Side-chain preferences of a nanobody modelled against an equine V-set domain

The target is an immunoglobulin V-set domain-containing protein from Equus, possibly a single domain of it, with the sequence: MQSLSAPAHRGYVPWKGLLLISRSLPSGPNAAEGQNVILVVQNLPRNLLGYNWFKGDRPSPKTEIAHYDIDRKTLIPGLAFTGRETICPYGSLLLANVTMEYAGNYTVFVIKRRLQYEVAIAQLHVHKPVPKPSTGIVKRRKHSRYIT

The starting binder is a nanobody of 125 residues: EVQLVESGGGLVEAGGSLRLSCVASGLISSIYVLAWFRQVPGQEREFVSHIRLRDGSTYYADSVKGRFTISRDNAKNAMYLQMNELKPDDTAVYYCAALRRDTLLPQFPDLYDFWGQGTQVTVSS

Predicted complex (target, then binder):
Amino acid sequence: MQSLSAPAHRGYVPWKGLLLISRSLPSGPNAAEGQNVILVVQNLPRNLLGYNWFKGDRPSPKTEIAHYDIDRKTLIPGLAFTGRETICPYGSLLLANVTMEYAGNYTVFVIKRRLQYEVAIAQLHVHKPVPKPSTGIVKRRKHSRYIT
Amino acid sequence: EVQLVESGGGLVEAGGSLRLSCVASGLISSIYVLAWFRQVPGQEREFVSHIRLRDGSTYYADSVKGRFTISRDNAKNAMYLQMNELKPDDTAVYYCAALRRDTLLPQFPDLYDFWGQGTQVTVSS
Repeated sequence: MQSLSAPAHRGYVPWKGLLLISRSLPSGPNAAEGQNVILVVQNLPRNLLGYNWFKGDRPSPKTEIAHYDIDRKTLIPGLAFTGRETICPYGSLLLANVTMEYAGNYTVFVIKRRLQYEVAIAQLHVHKPVPKPSTGIVKRRKHSRYIT
Repeated sequence: EVQLVESGGGLVEAGGSLRLSCVASGLISSIYVLAWFRQVPGQEREFVSHIRLRDGSTYYADSVKGRFTISRDNAKNAMYLQMNELKPDDTAVYYCAALRRDTLLPQFPDLYDFWGQGTQVTVSS
């Protein structure tokens, strides 16, 4: 009974299917510095207790951004909270006006009953905005090379 | 700035009982959650039970539910773990832990702010 049948893996085994996708706002696949970014949570399980977001790939006191308690409708900031983060309905994380410091891994724990959870990690890439080209690029010089 | 001291461990035969104590001192008004963890050498610390100090609500790991009871004495700043129907698999070092904020992940020892030194519980067959 307490040998291999014990539920030691309950609550600690990541559930397959939870998915985390980064998207810049208003559009585009990559985030430029100064844009808003949403880390979209998909494939949520049912009967959730809350969401817990961390910067990085493991939970620690220093990397907790925030958690949201669904029943109490309460957000609790963690030590890594900067004021630019929002936990949206259904658990997605909105990052406002990101800087290069916001690049890296983000981890969400979706909290279920009986100490169970699902976890997903996504990497956010942030780059400097592309400068407007000067006169050199507008001559279509690259298009001329294409014609060969 | 919070100190936790466990006591009450010892040797007991299977089927017996022990009561562990954890006395908190220092800046104890900052504590939201008190918990018990246990550890077998070479393994990760395992969550046993916790109590929220604001409302007294309790929770137990499945492996101890129905056998262990967590409680507290506010006047003595103490938490207790009554352990009944002890089994050899309950043999471990038991730790008291404290957290200065609420959490949705009470089973994760890395999130706790303060730890006691531990007390050995040995259950003979």

The site is a strand surface that includes target G50, N52, F54, H67, F109, I111 and Y117. Around it lie R58 to P61, E64, R72, and a loop bearing R114 and L115. The nanobody meets it mainly through CDR3, with further contacts from CDR2 and the framework. Numbering is sequential along each chain and follows no antibody scheme. All structures and outcomes here come from computation, not from experiment. Each trial mutates the best binder so far, called the template, and is compared with it.

The first trial combines R101Y and L111I in CDR3, and the variant ranks far worse. In the template, binder R101 forms a salt bridge with target E64, while binder L111 rests against target F54, P59, S60 and P61. Tyrosine removes the positive charge, and isoleucine brings a branch closer to the backbone. Either could disturb the fit, but no reliable pose emerges to tell them apart.

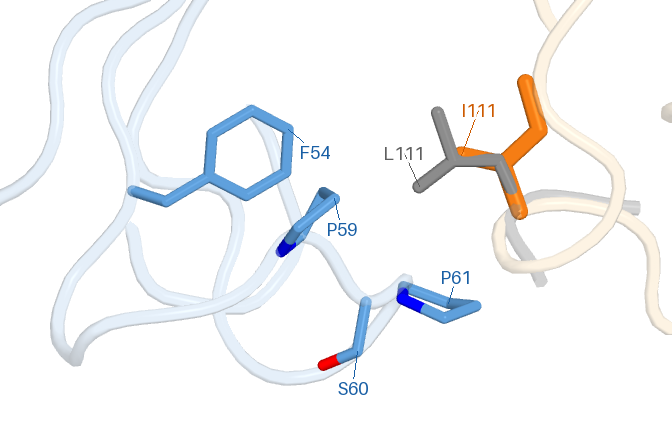
Binder L111I laid onto the earlier pose beside target F54, P59, S60 and P61, with the old side chain gray, the new one orange and the target blue. The close-ups each come from a single predicted structure, whose polar contacts are dashed; the text counts only contacts that most of the models share.

With D102S and L105Q, predicted affinity is much lower. Binder D102 pairs with target R72, and binder L105 sits against target N52, F54, F109 and I111. The mutations remove a charge and place an amide on a largely hydrophobic patch. The variant cannot be placed with confidence, and the loss cannot be assigned to either change.

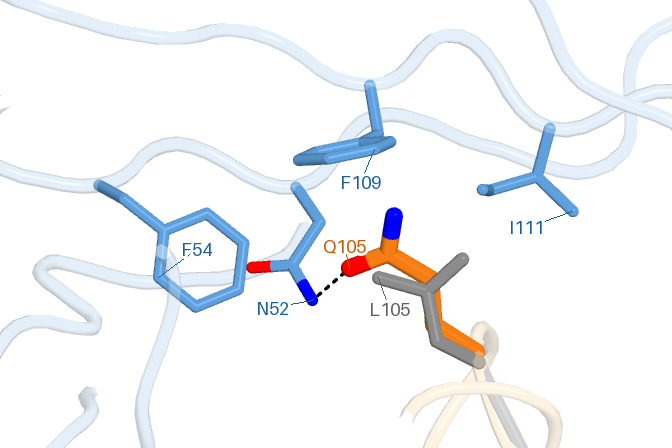
Binder L105Q with target N52, F54, F109 and I111.

L105T alone also ranks far worse, again without a dependable pose. Threonine is shorter than leucine and carries a hydroxyl, so it probably cannot cover target F54, F109 and I111 as leucine does. A change at this one position is enough to undo the modelled interface.

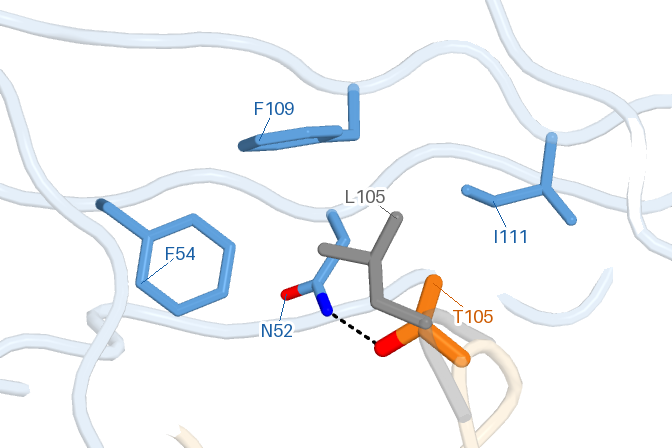
Binder L105T with target N52, F54, F109 and I111.

Pairing Y59D in CDR2 with L104I in CDR3 lowers predicted affinity sharply. Binder Y59 lies against target R114 and L115, and binder L104 against target G50, H67 and I111. Aspartate might complement the arginine but would suit the leucine poorly, while isoleucine may fit less well over the small glycine. The variant's pose is too uncertain to test either idea.

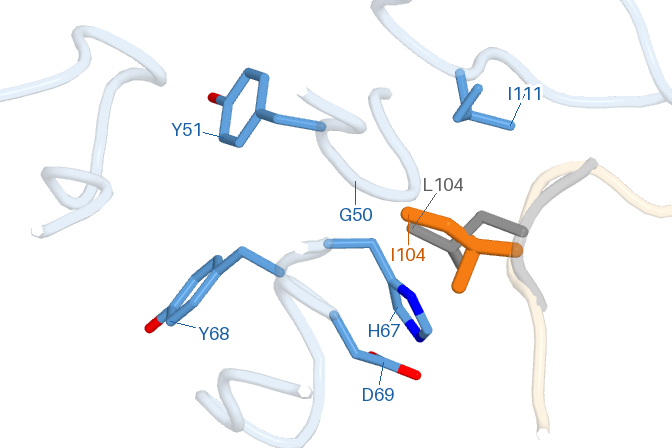
Binder L104I with target G50, Y51, H67, Y68, D69 and I111.

R100L leaves the ranking essentially unchanged, and the template is retained. Neither arginine nor leucine at this CDR3 position keeps a stable contact with the target, which plausibly explains why the charge can go unnoticed.

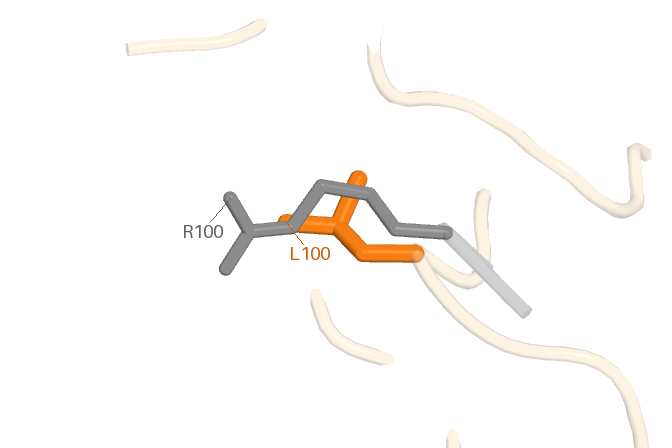
Binder R100L, with no target residue near enough to draw.

The variant carrying L104N and D110Y ranks far worse and has no trustworthy binding mode. Asparagine puts a polar group where binder L104 meets target G50, H67 and I111, and tyrosine gives up the salt bridge from binder D110 to target R58. Both substitutions at position 104 thus accompany large losses, although neither is tested alone.

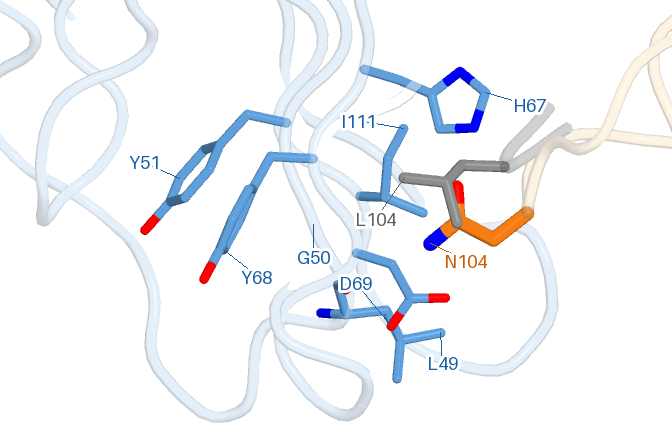
Binder L104N laid onto the earlier pose, among target L49, G50, Y51, H67, Y68, D69 and I111.

Y59S raises predicted affinity and becomes the template. Where tyrosine touches both target R114 and L115, serine touches only L115, and the salt bridge between binder D62 and target R114 also drops out. These lost contacts do not explain a gain. A small neutral residue may let the binder settle more comfortably against this loop, and the aromatic ring is evidently dispensable.

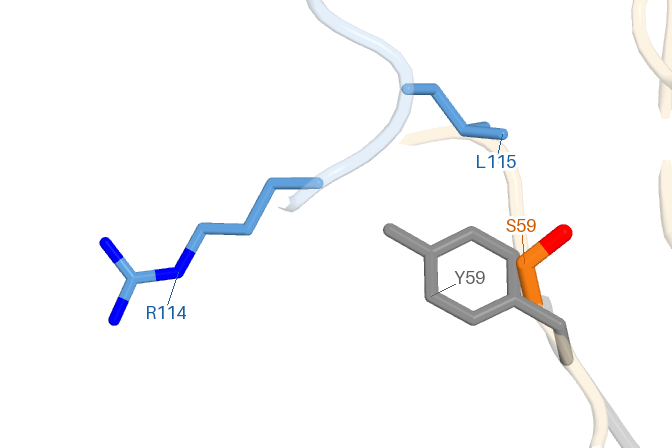
Binder Y59S with target R114 and L115.

Next, R100L returns together with F108L, and the variant ranks better, so both are carried forward. Position 100 still stays clear of the target. Binder L108 keeps the phenylalanine's contacts with target P59, F109 and Y117, while binder L105 and Q107 now reach Y117 too. In exchange, binder R101 loses its bridge to target E64, and binder L105 leaves target F54. The smaller leucine may let CDR3 close around Y117. The earlier neutral result for R100L points toward F108L as the cause, though that result comes from a different template.

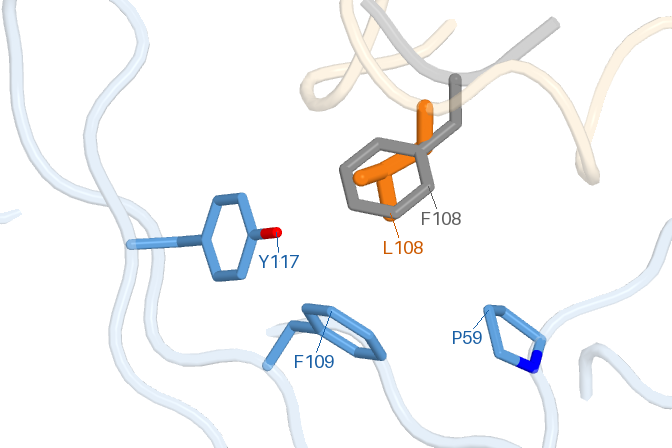
Binder F108L with target P59, F109 and Y117.

Predicted affinity is higher again with L99M and Y112V, and this variant becomes the template. Binder position 99 has no lasting contact before or after, and position 112 only grazes target P61 as either residue. The differences appear elsewhere: binder R101 gains a hydrogen bond to the backbone of target P77 and lies against G78, and binder D110 makes a salt bridge with target R58 that the preceding template lacks. The mutations may act indirectly by adjusting the shape of CDR3, but their shares cannot be separated.

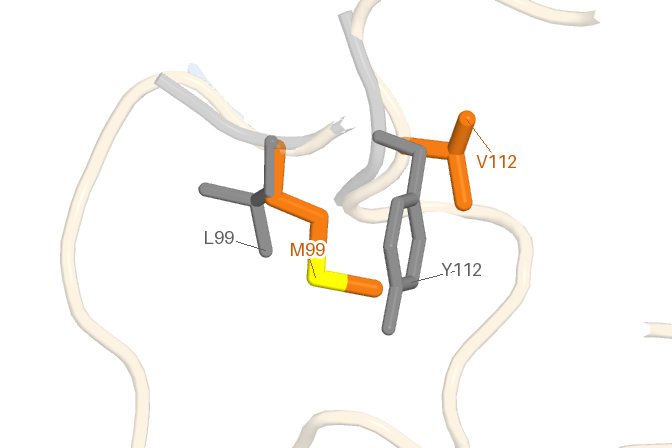
Binder Y112V and L99M, with no target residue near enough to draw.

D113W ranks far worse. In the template, binder D113 rests on target P61. Tryptophan can stack well on proline, yet this variant finds no convincing pose. The large ring may lack room, or the aspartate may help to hold CDR3 in shape.

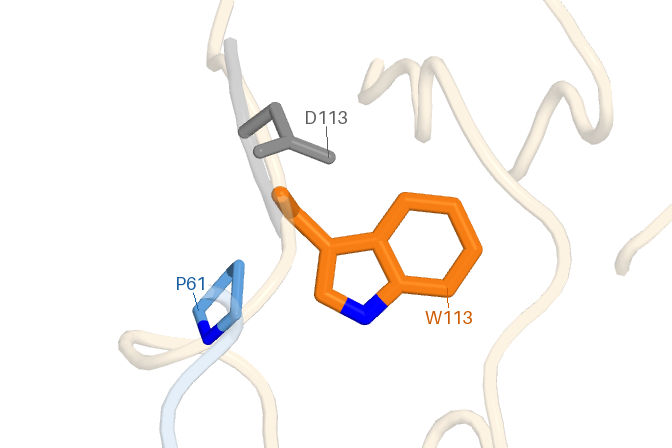
Binder D113W laid onto the earlier pose, next to target P61.

For D102N with L111Q, predicted affinity falls steeply and the placement is again unreliable. Asparagine keeps the size of binder D102 but lacks the charge that pairs with target R72. Glutamine makes binder position 111 polar where leucine covers target F54, P59 and S60. Both changes are plausibly costly, and neither is isolated.

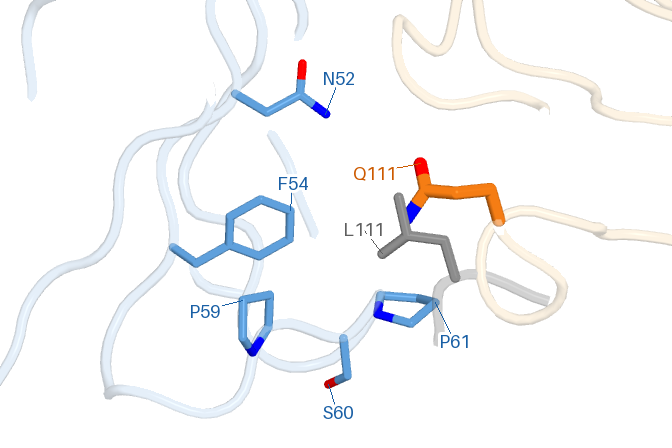
Binder L111Q with target N52, F54, P59, S60 and P61.

L111A with D113T likewise ranks far worse. Alanine gives up the leucine's contacts with target F54, P59 and S60 and merely brushes P61, while threonine loses the aspartate's hold on P61. Binder L105 and L108 pick up target F54 and P59 respectively, but binder L104 parts from target D69 and binder Q107 from target Y117. The neighbours seem to compensate only partly for the packing lost at the two mutated positions.

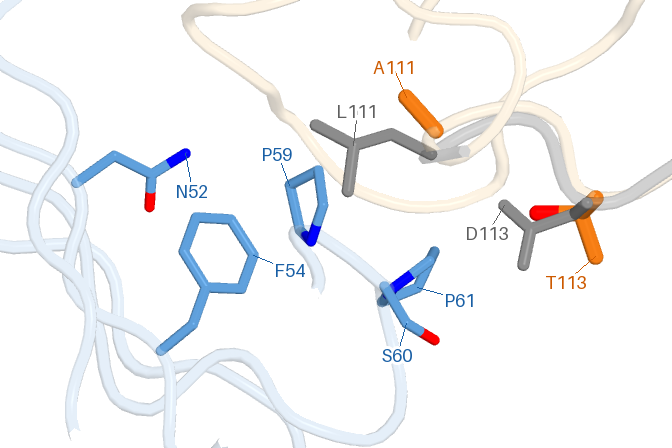
Binder L111A and D113T with target N52, F54, P59, S60 and P61.

The combination of R101I and D110E gives a lower predicted affinity. In this template, binder R101 bridges to target E64, hydrogen-bonds to the backbone of P77 and lies against G78. Isoleucine can make neither polar interaction and only skims target P61, E64 and H67. Glutamate keeps the charge of binder D110 but loses its bridge to target R58, making just glancing contact with P59, S60 and P61. A new backbone hydrogen bond from binder D102 to target H67 apparently does not offset these losses.

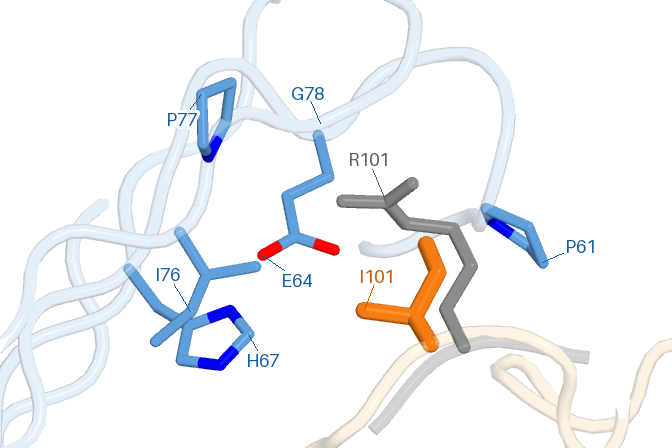
Binder R101I with target P61, E64, H67, I76, P77 and G78.

L105P ranks far worse. Proline still touches target F109, I111 and Y117, but it loses N52 and the pose moves. Binder H50 and R52 meet target L115 in place of binder F47, and binder R101 trades target P77 and G78 for a hydrogen bond to H67. Proline is compact and restricts the backbone, so this result and L105T together suggest that the position needs the reach of leucine as well as its hydrophobicity.

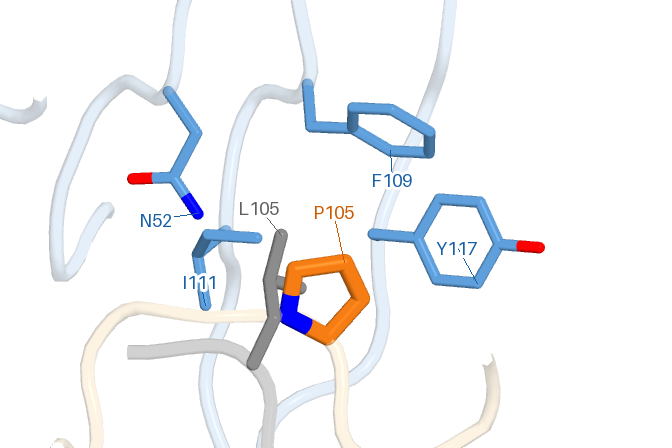
Binder L105P with target N52, F109, I111 and Y117.

D110S leaves predicted affinity about where it is, and the template stands. Binder D110 bridges to target R58 and touches P59, whereas serine forms a hydrogen bond to the P59 backbone. One polar contact seems able to replace the other. This hints that R101I accounts for much of the earlier loss with D110E, although glutamate may carry a cost of its own.

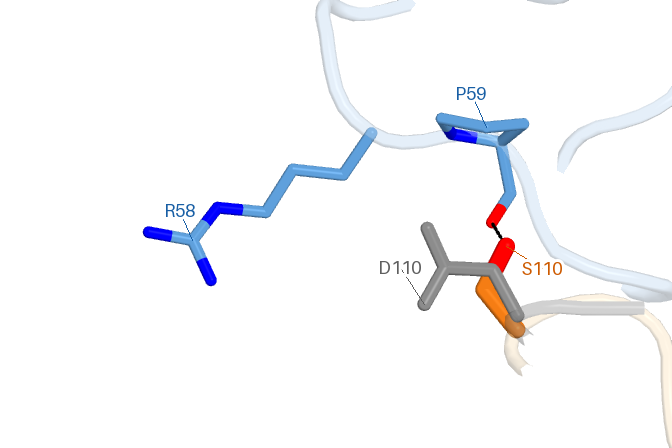
Binder D110S with target R58 and P59.

The best design overall carries Y59S, L99M, R100L, F108L and Y112V, and it ranks far better than the start. Its sequence is: EVQLVESGGGLVEAGGSLRLSCVASGLISSIYVLAWFRQVPGQEREFVSHIRLRDGSTSYADSVKGRFTISRDNAKNAMYLQMNELKPDDTAVYYCAAMLRDTLLPQLPDLVDFWGQGTQVTVSS

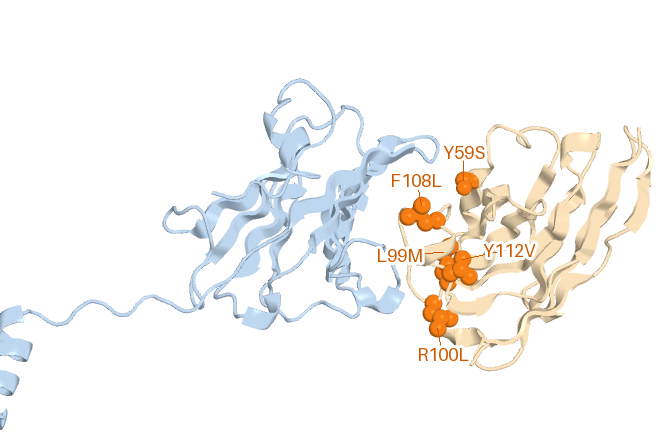
The final complex, with the target pale blue, the binder pale orange and the side chains that differ from the start as orange spheres.

The predictions favor a binder that lays aliphatic CDR3 side chains across this target's strands, as in the confidently modelled final interface. Binder L105 has the clearest support and contacts target N52, F109, I111 and Y117. Beside it, binder L104 meets target H67, D69 and I111, binder L108 meets target F109 and Y117, and binder L111 covers target F54, P59 and S60. Binder F47 and Q107 contact target L115, with Q107 also hydrogen-bonding to its backbone.

Around this core, the predictions favor keeping binder R101 opposite target E64, binder D102 opposite target R72 and binder D113 on target P61, although the evidence for R101 and D102 comes only from paired mutations. Binder D62 also pairs with target R114 in the final model. Position 110 accepts aspartate or serine, position 59 does better as serine than as tyrosine, and positions 99, 100 and 112 tolerate change away from the main contacts. The substitutions to avoid are threonine or proline at 105 and tryptophan at 113 and, less certainly, polar, shortened or beta-branched replacements for the leucines at 104 and 111.